# Side-chain swaps in a nanobody against an archaeal oxidase-like protein

The target was a pyridoxamine 5'-phosphate oxidase N-terminal domain-containing protein from Archaea, possibly represented here by a single domain. The site faced by the binder, a 121-residue nanobody, combined strands, loops and a helical stretch.

Target sequence: MVKFTPKEIKFLKANEGCRVATSADDNPHISPVTYYFEDGYFYFATDYDTKKYFNLKKNKNIAISVDIYNPGKHKGVVVQGVSTFIEKGSEFKRLYDIFYKNFAWVRAMAWKEGEAPFVKITPKKKASWGIG

Starting nanobody sequence: EVQLVESGGGVVQPGGSLRLSCAASGFIKGILPMYWYRQAAGIERELIARITFGGSTDYVDSVKGRFTISRDNSENTMYLQMNSLRAEDTGLYYCAADVLLDASGWPTRYWGQGTLVTVSS

Backbone model:
Amino acid sequence: MVKFTPKEIKFLKANEGCRVATSADDNPHISPVTYYFEDGYFYFATDYDTKKYFNLKKNKNIAISVDIYNPGKHKGVVVQGVSTFIEKGSEFKRLYDIFYKNFAWVRAMAWKEGEAPFVKITPKKKASWGIG
Amino acid sequence: EVQLVESGGGVVQPGGSLRLSCAASGFIKGILPMYWYRQAAGIERELIARITFGGSTDYVDSVKGRFTISRDNSENTMYLQMNSLRAEDTGLYYCAADVLLDASGWPTRYWGQGTLVTVSS
């Protein structure tokens, strides 16, 4: 199990944006998402018609970067891991409630089971810089 | 394709009123803040009013008390009620919106083409 330091946890909880890397058939894809960090796991939502959804159905390997671009003082945490989809049931409802409470954009587009899944990232490797 | 279309511009006398509309259409998952900008001849486009999804509003001082921004989230439409119009309100009025195309939480800004408001005696 990957363990994050207290400073890394503070950084990850203080930010909400990341870049997600996925791939299929040697074709990489990167896109921004809003994430939620909880108990060593990362969660984000996607749509069923996105490239990242299509890639993750074929290849569960995923990477993310949470970083602040600040010349001379860059900070970041990068993670490689495996993905699972959360599409329905009590875990979907729990995550939806968390996202709805924490992110205004969720309240602006609100969705239900079957409309957009959550992706859970289980970290396997991590690295950080500038965190202290 | 997402499109924003303004309407309601025209010619009015000083002291008059106009109501502008901005309708968003296309494949839209949600709309965050919406904005009105205006551009007078030879001047940079300036933000004049902003309204959040939840209805919170902000205005530049020159229009406070005279202009009221509102939105109908069910119709993806925003309005600008302009009262007590002055010659210096003349210009091209643009709507803009931060539009969600997916569940990423990362919007794209779209702009309308503008609607002309002329305040002259």
């Amino acid at each position: 199990m990957v363990k994050f330091t207290p400073k890394e946890i503070k950084f990850l909880k203080a930010n909400e944006g990341c870049r997600v890397a996925t791939s299929a058939d040697d074709n990489p894809h990167i896109s921004p998402v809003t994430y939620y960090f909880e108990d060593g796991y990362f969660y984000f939502a996607t749509d069923y018609d996105t490239k990242k959804y299509f890639n993750l159905k074929k290849n569960k390997n995923i990477a993310i970067s949470v970083d602040i671009y600040n010349p001379g003082k860059h900070k970041g945490v990068v993670v490689q891991g495996v993905s699972t989809f959360i599409e329905k049931g009590s875990e979907f409802k729990r995550l939806y409630d968390i996202f709805y409470k924490n992110f205004a954009w969720v309240r602006a587009m609100a969705w239900k089971e079957g409309e957009a899944p959550f992706v859970k990232i289980t970290p396997k490797k991590k690295a950080s810089w500038g965190i202290g | 394709e997402v499109q924003l279309v303004e309407s309601g511009g025209g010619v009015v006398q000083p002291g008059g009123s106009l109501r502008l509309s901005c309708a968003a259409s296309g494949f839209i998952k949600g709309i965050l803040p919406m904005y009105w900008y205006r551009q007078a001849a030879g001047i940079e486009r300036e933000l004049i009013a902003r309204i959040t999804f939840g209805g919170s509003t902000d205005y530049v001082d020159s229009v406070k008390g005279r202009f009221t921004i509102s939105r109908d989230n069910s119709e993806n439409t925003m309005y600008l009620q302009m009262n007590s119009l002055r010659a210096e309100d003349t210009g091209l009025y643009y709507c803009a919106a931060d539009v969600l195309l997916d569940a990423s939480g990362w919007p794209t800004r779209y702009w309308g083409q503008g609607t002309l408001v002329t305040v002259s005696s």

Numbering is sequential along each chain and follows no antibody scheme. All structures and outcomes were computed, and none was checked by experiment.

In the starting model, the nanobody's CDR1 and CDR2 loops lay mainly against the target's helical stretch, around Trp105 and Ala108, while CDR3 reached across to strand residues including Val33 and Thr34. Each mutant was built on and compared with the baseline, the best design up to that point.

## I31F

The I31F swap in CDR1 was strongly disfavored by the calculation. Binder Ile31 had only grazed target Ala108, yet the mutant could not be placed reliably on the target. So slight a contact did not explain the loss, although the ring may have disturbed the loop's own packing.

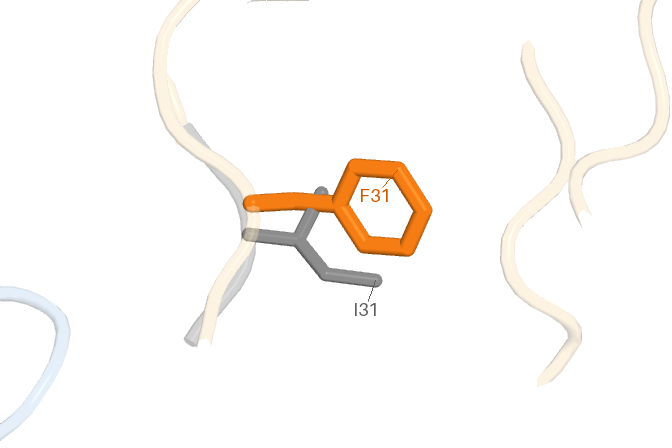
The I31F swap, with the old side chain gray and the new one orange; target residues, blue in close-ups, are here too distant to be drawn. In every panel, a dashed line is a polar contact in that particular model; the text goes by what most predictions agree on, which may be fewer bonds.

## F53R

Predicted affinity decreased sharply with F53R in CDR2. Binder Phe53 had rested against target Arg107 and Ala108, and the mutant gave no dependable binding geometry. Arginine probably cost twice, removing a flat nonpolar surface and bringing a positive charge near Arg107.

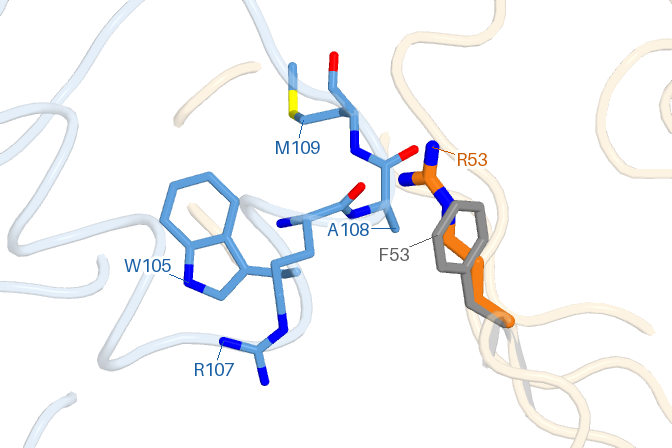
F53R laid onto the earlier design's pose, with target Trp105, Arg107, Ala108 and Met109.

## G30V

The calculation disfavored G30V in CDR1. Binder Gly30 had lightly brushed target Ala108 and Met109, and with valine the docking became uncertain. Glycine fits tight spaces and allows backbone angles that branched residues resist, and either property could have mattered.

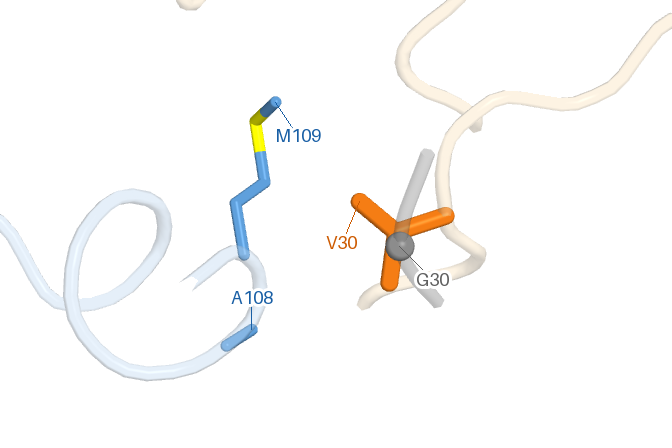
G30V beside target Ala108 and Met109.

## L32T

With L32T, also in CDR1, predicted affinity decreased. Binder Leu32 had leaned on target Trp105, whereas the mutant had no well-defined placement. Threonine is shorter and more polar, and likely covered the indole ring less well.

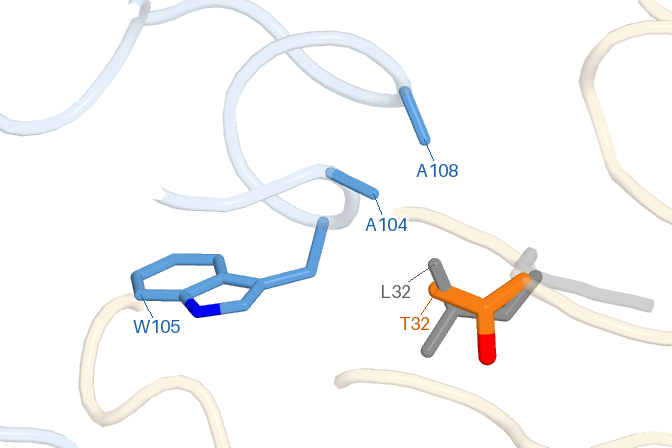
L32T with target Ala104, Trp105 and Ala108.

## W106V

The CDR3 mutant W106V was heavily disfavored by the calculation. Binder Trp106 had spread across target Arg19, Pro32 and Val33 and formed a hydrogen bond to the Val33 backbone. No trustworthy complex emerged with valine, which has neither the broad ring nor the side-chain donor that this strand surface seemed to need.

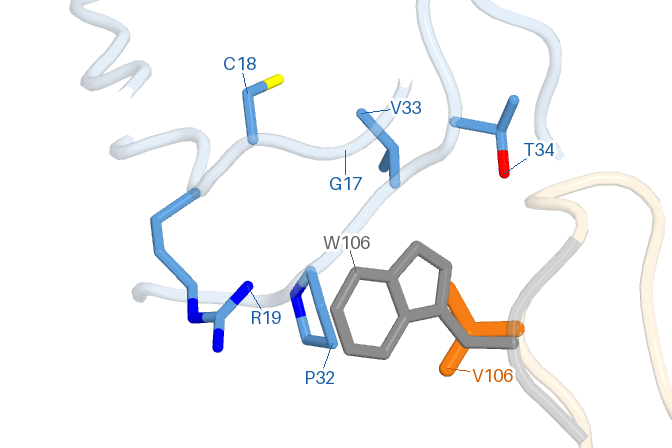
W106V against target residues including Arg19, Pro32 and Val33.

## S104T

Predicted affinity decreased with S104T in CDR3. Binder Ser104 had sat against target Val33 and shared a backbone-to-backbone hydrogen bond with Thr34. The mutant's position was left in doubt. Threonine adds only a methyl group, but two closely paired backbones may have left little room for it.

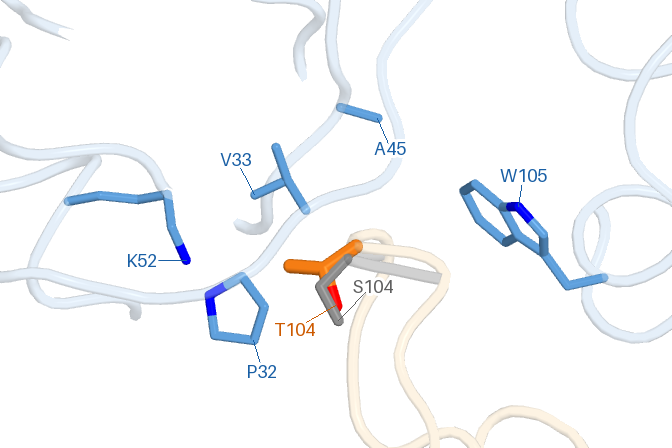
S104T among target Pro32, Val33, Ala45, Lys52 and Trp105.

## A103W

A large decrease in predicted affinity followed A103W in CDR3. Binder Ala103 had nestled against target Ala45 and Thr46, with its backbone hydrogen-bonded to Asp47. The mutant could not be docked with confidence, perhaps because the fused rings of tryptophan exceeded the available space.

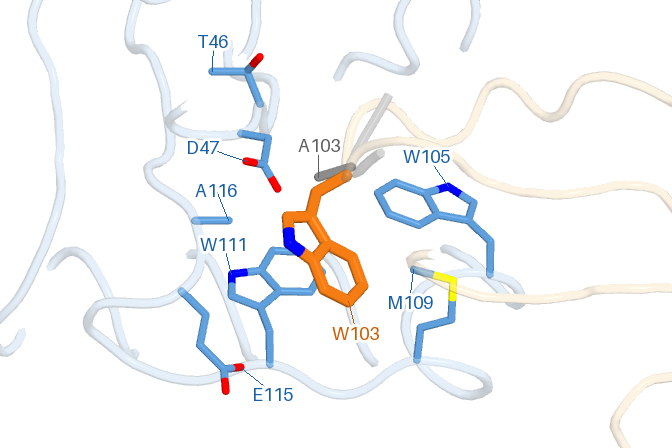
A103W with nearby target residues, including Thr46, Asp47, Met109 and Trp111.

## G30W

The calculation strongly disfavored G30W. In place of binder Gly30's glancing contact with target Ala108 and Met109, there was no reliable interface to inspect. Tryptophan fared worse than valine had, which suggested that crowding at this CDR1 position grew with side-chain size.

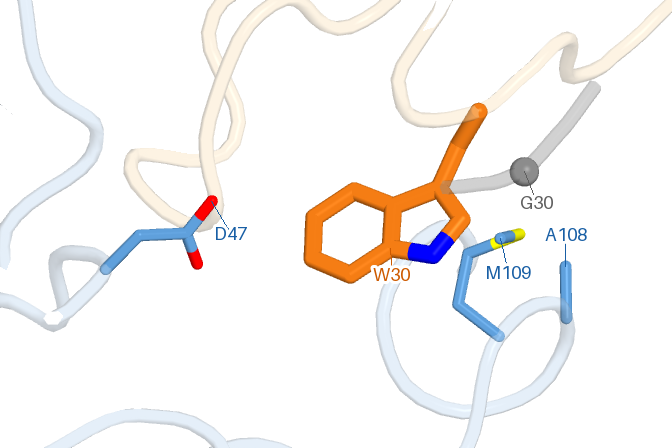
G30W near target Asp47, Ala108 and Met109.

## S104P

With S104P, predicted affinity decreased steeply, and the mutant's binding mode was unresolved. Binder Ser104 had touched target Val33 and paired its backbone with that of Thr34. Proline lacks an amide hydrogen and restricts backbone shape, so it plausibly disrupted that pairing more severely than threonine had.

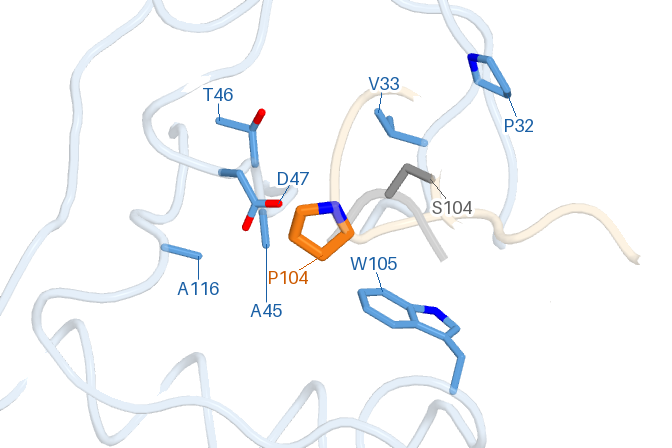
S104P amid target residues including Pro32, Val33, Ala45 and Trp105.

## F53E

F53E was disfavored by the calculation, leaving the starting design as the baseline. The contacts of binder Phe53 with target Arg107 and Ala108 gave way to an uncertain complex. Glutamate cost less than arginine had, possibly because its charge suited Arg107, but charge apparently could not replace the ring.

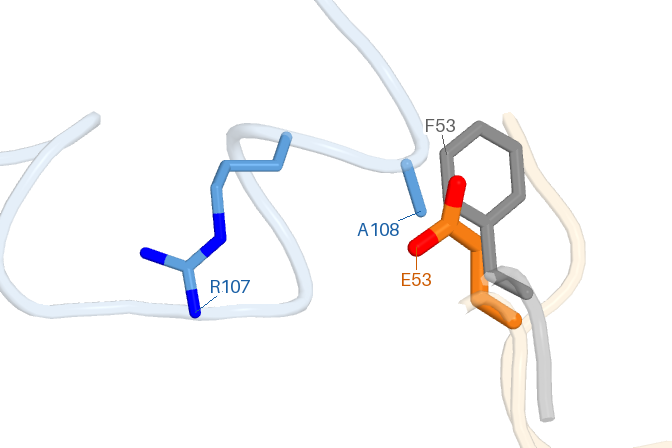
F53E beside target Arg107 and Ala108.

## A103H

Predicted affinity increased with A103H, and this mutant became the baseline. Binder His103 kept the backbone hydrogen bond to target Asp47 and added one from its side chain. It exchanged alanine's contacts with Ala45 and Thr46 for packing against target Asp47, Met109, Trp111 and Ala116.

Elsewhere, binder Lys29 lost its salt bridge to Asp47, a cost that the new contacts seemed to outweigh. Histidine's compact, polar ring may have fitted among these loop residues where tryptophan could not.

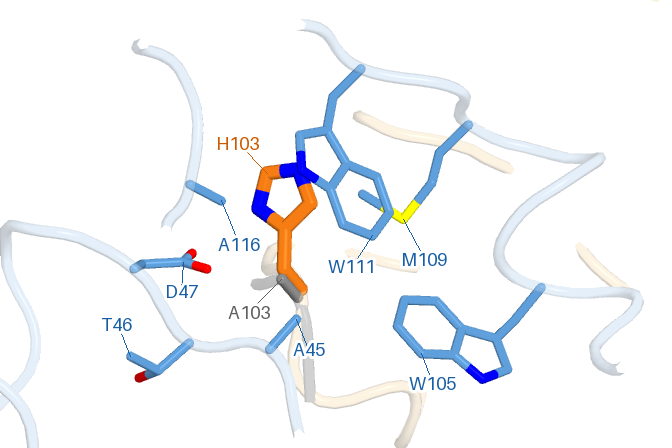
A103H with target Ala45, Thr46, Asp47, Trp105, Met109, Trp111 and Ala116.

## G54E

The calculation favored G54E in CDR2, and the swap joined A103H in the baseline. Binder Gly54 had made no consistent contact with the target, whereas Glu54 formed a salt bridge with target Arg107. Unlike glutamate at position 53, it supplied a complementary charge while leaving the phenylalanine in place, which probably accounted for the gain.

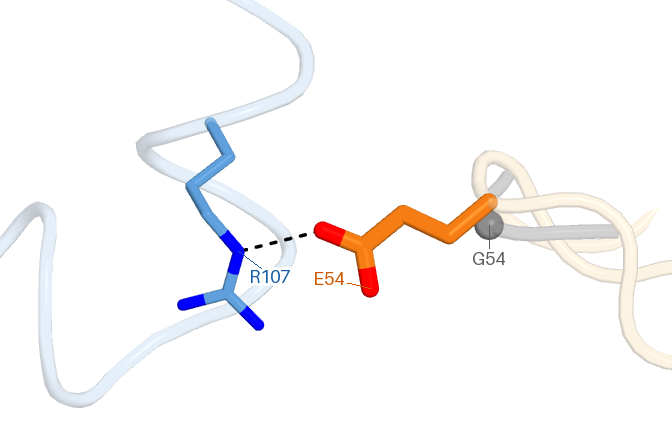
G54E and target Arg107.

## F53V

Relative to the A103H/G54E baseline, F53V decreased predicted affinity. Binder Val53 still met target Ala108 but lost the contact that phenylalanine had made with Arg107. The short side chain was presumably unable to span both residues.

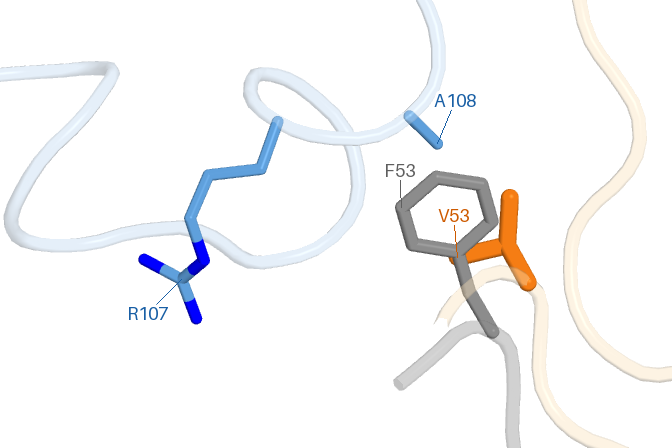
F53V next to target Arg107 and Ala108.

## F53L

The F53L mutant was disfavored by the calculation, so binder Phe53 stayed. Like valine, leucine retained contact with target Ala108 and gave up Arg107. Nonpolar character alone therefore seemed insufficient. An aromatic ring offers a flat face along which arginine can lie, and neither branched side chain provides one.

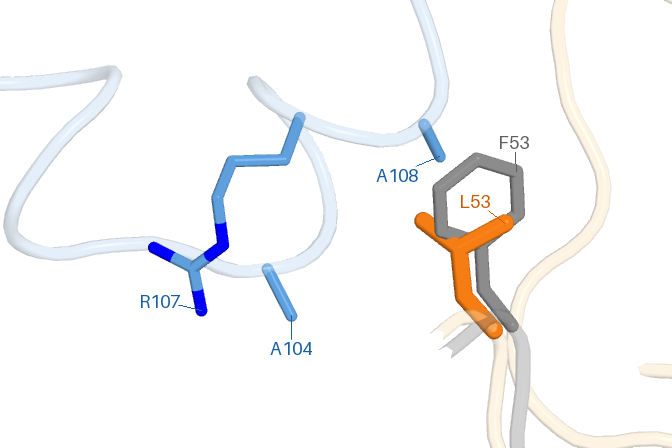
F53L with target Ala104, Arg107 and Ala108.

## P33I

P33I in CDR1 increased predicted affinity and was carried into the baseline. Neither proline nor isoleucine at this binder position made a lasting contact with the target, but neighboring Leu32 gained one with target Ala104. The benefit was thus probably indirect: removing proline's constraint may have let the loop settle better against the helix.

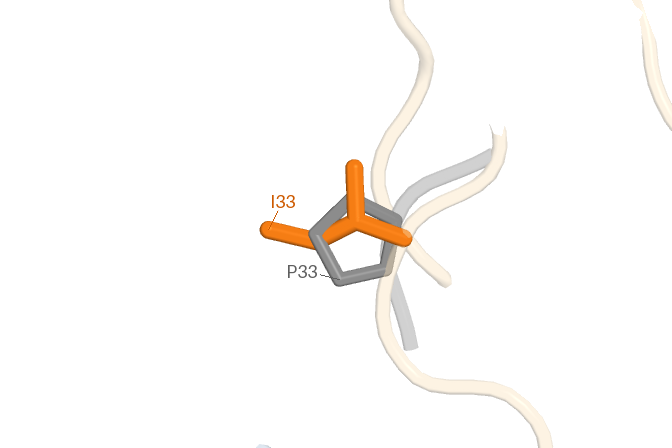
P33I, with no target residue near enough to be drawn.

## H103P

The calculation disfavored H103P, and histidine was retained. Binder Pro103 lay against target Ala45, Thr46, Asp47, Trp105, Met109 and Trp111, but lost histidine's contact with Ala116 and its backbone and side-chain hydrogen bonds to Asp47.

Binder Lys29 regained its salt bridge to Asp47, and binder Asp102 no longer held a like charge close to that residue. The decrease despite these changes suggested that hydrogen bonding from position 103 mattered more, although proline may also have strained the loop.

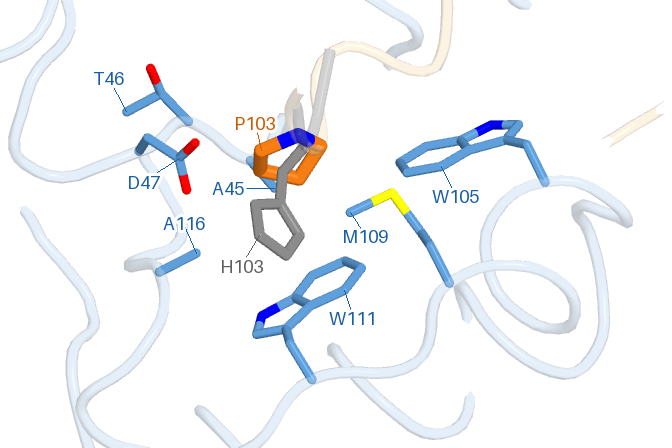
H103P among target Ala45, Thr46, Asp47, Trp105, Met109, Trp111 and Ala116.

## P33I/G54E/A103H

The best design of the series carried P33I/G54E/A103H. It was strongly favored over the starting nanobody by the calculation, and its interface was modelled with confidence.

Final nanobody sequence: EVQLVESGGGVVQPGGSLRLSCAASGFIKGILIMYWYRQAAGIERELIARITFEGSTDYVDSVKGRFTISRDNSENTMYLQMNSLRAEDTGLYYCAADVLLDHSGWPTRYWGQGTLVTVSS

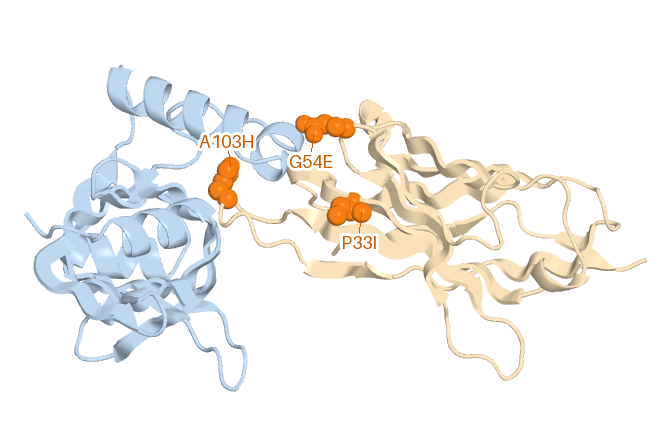
The whole final complex, with the target pale blue, the binder pale orange and the P33I/G54E/A103H side chains as orange spheres.

## What the predictions favored at this site

Along the target's strands and loops, the predictions favored a CDR3 that combined close packing with hydrogen bonds. Binder Trp106 provided a broad ring over target Gly17, Arg19, Pro32 and Val33, while small Ser104 paired its backbone with target Thr34. At binder position 103, the preferred residue was histidine, a modest ring able to hydrogen-bond to target Asp47.

Along the helix, they favored nonpolar cover with a complementary charge beside it: binder Leu32 on target Ala104 and Trp105, aromatic Phe53 across target Arg107 and Ala108, and acidic Glu54 paired with Arg107. Isoleucine was preferred to proline at binder position 33, apparently in a supporting role. Binder Lys29 and Leu100 also covered target Met109, but neither was varied.

The swaps to avoid, by these predictions, were those that added bulk at binder positions 30, 31 or 104, shrank Leu32 or Trp106, removed the ring at 53, or put tryptophan at 103. Proline was likewise disfavored at 103 and 104, where the binder's backbone itself formed hydrogen bonds with the target.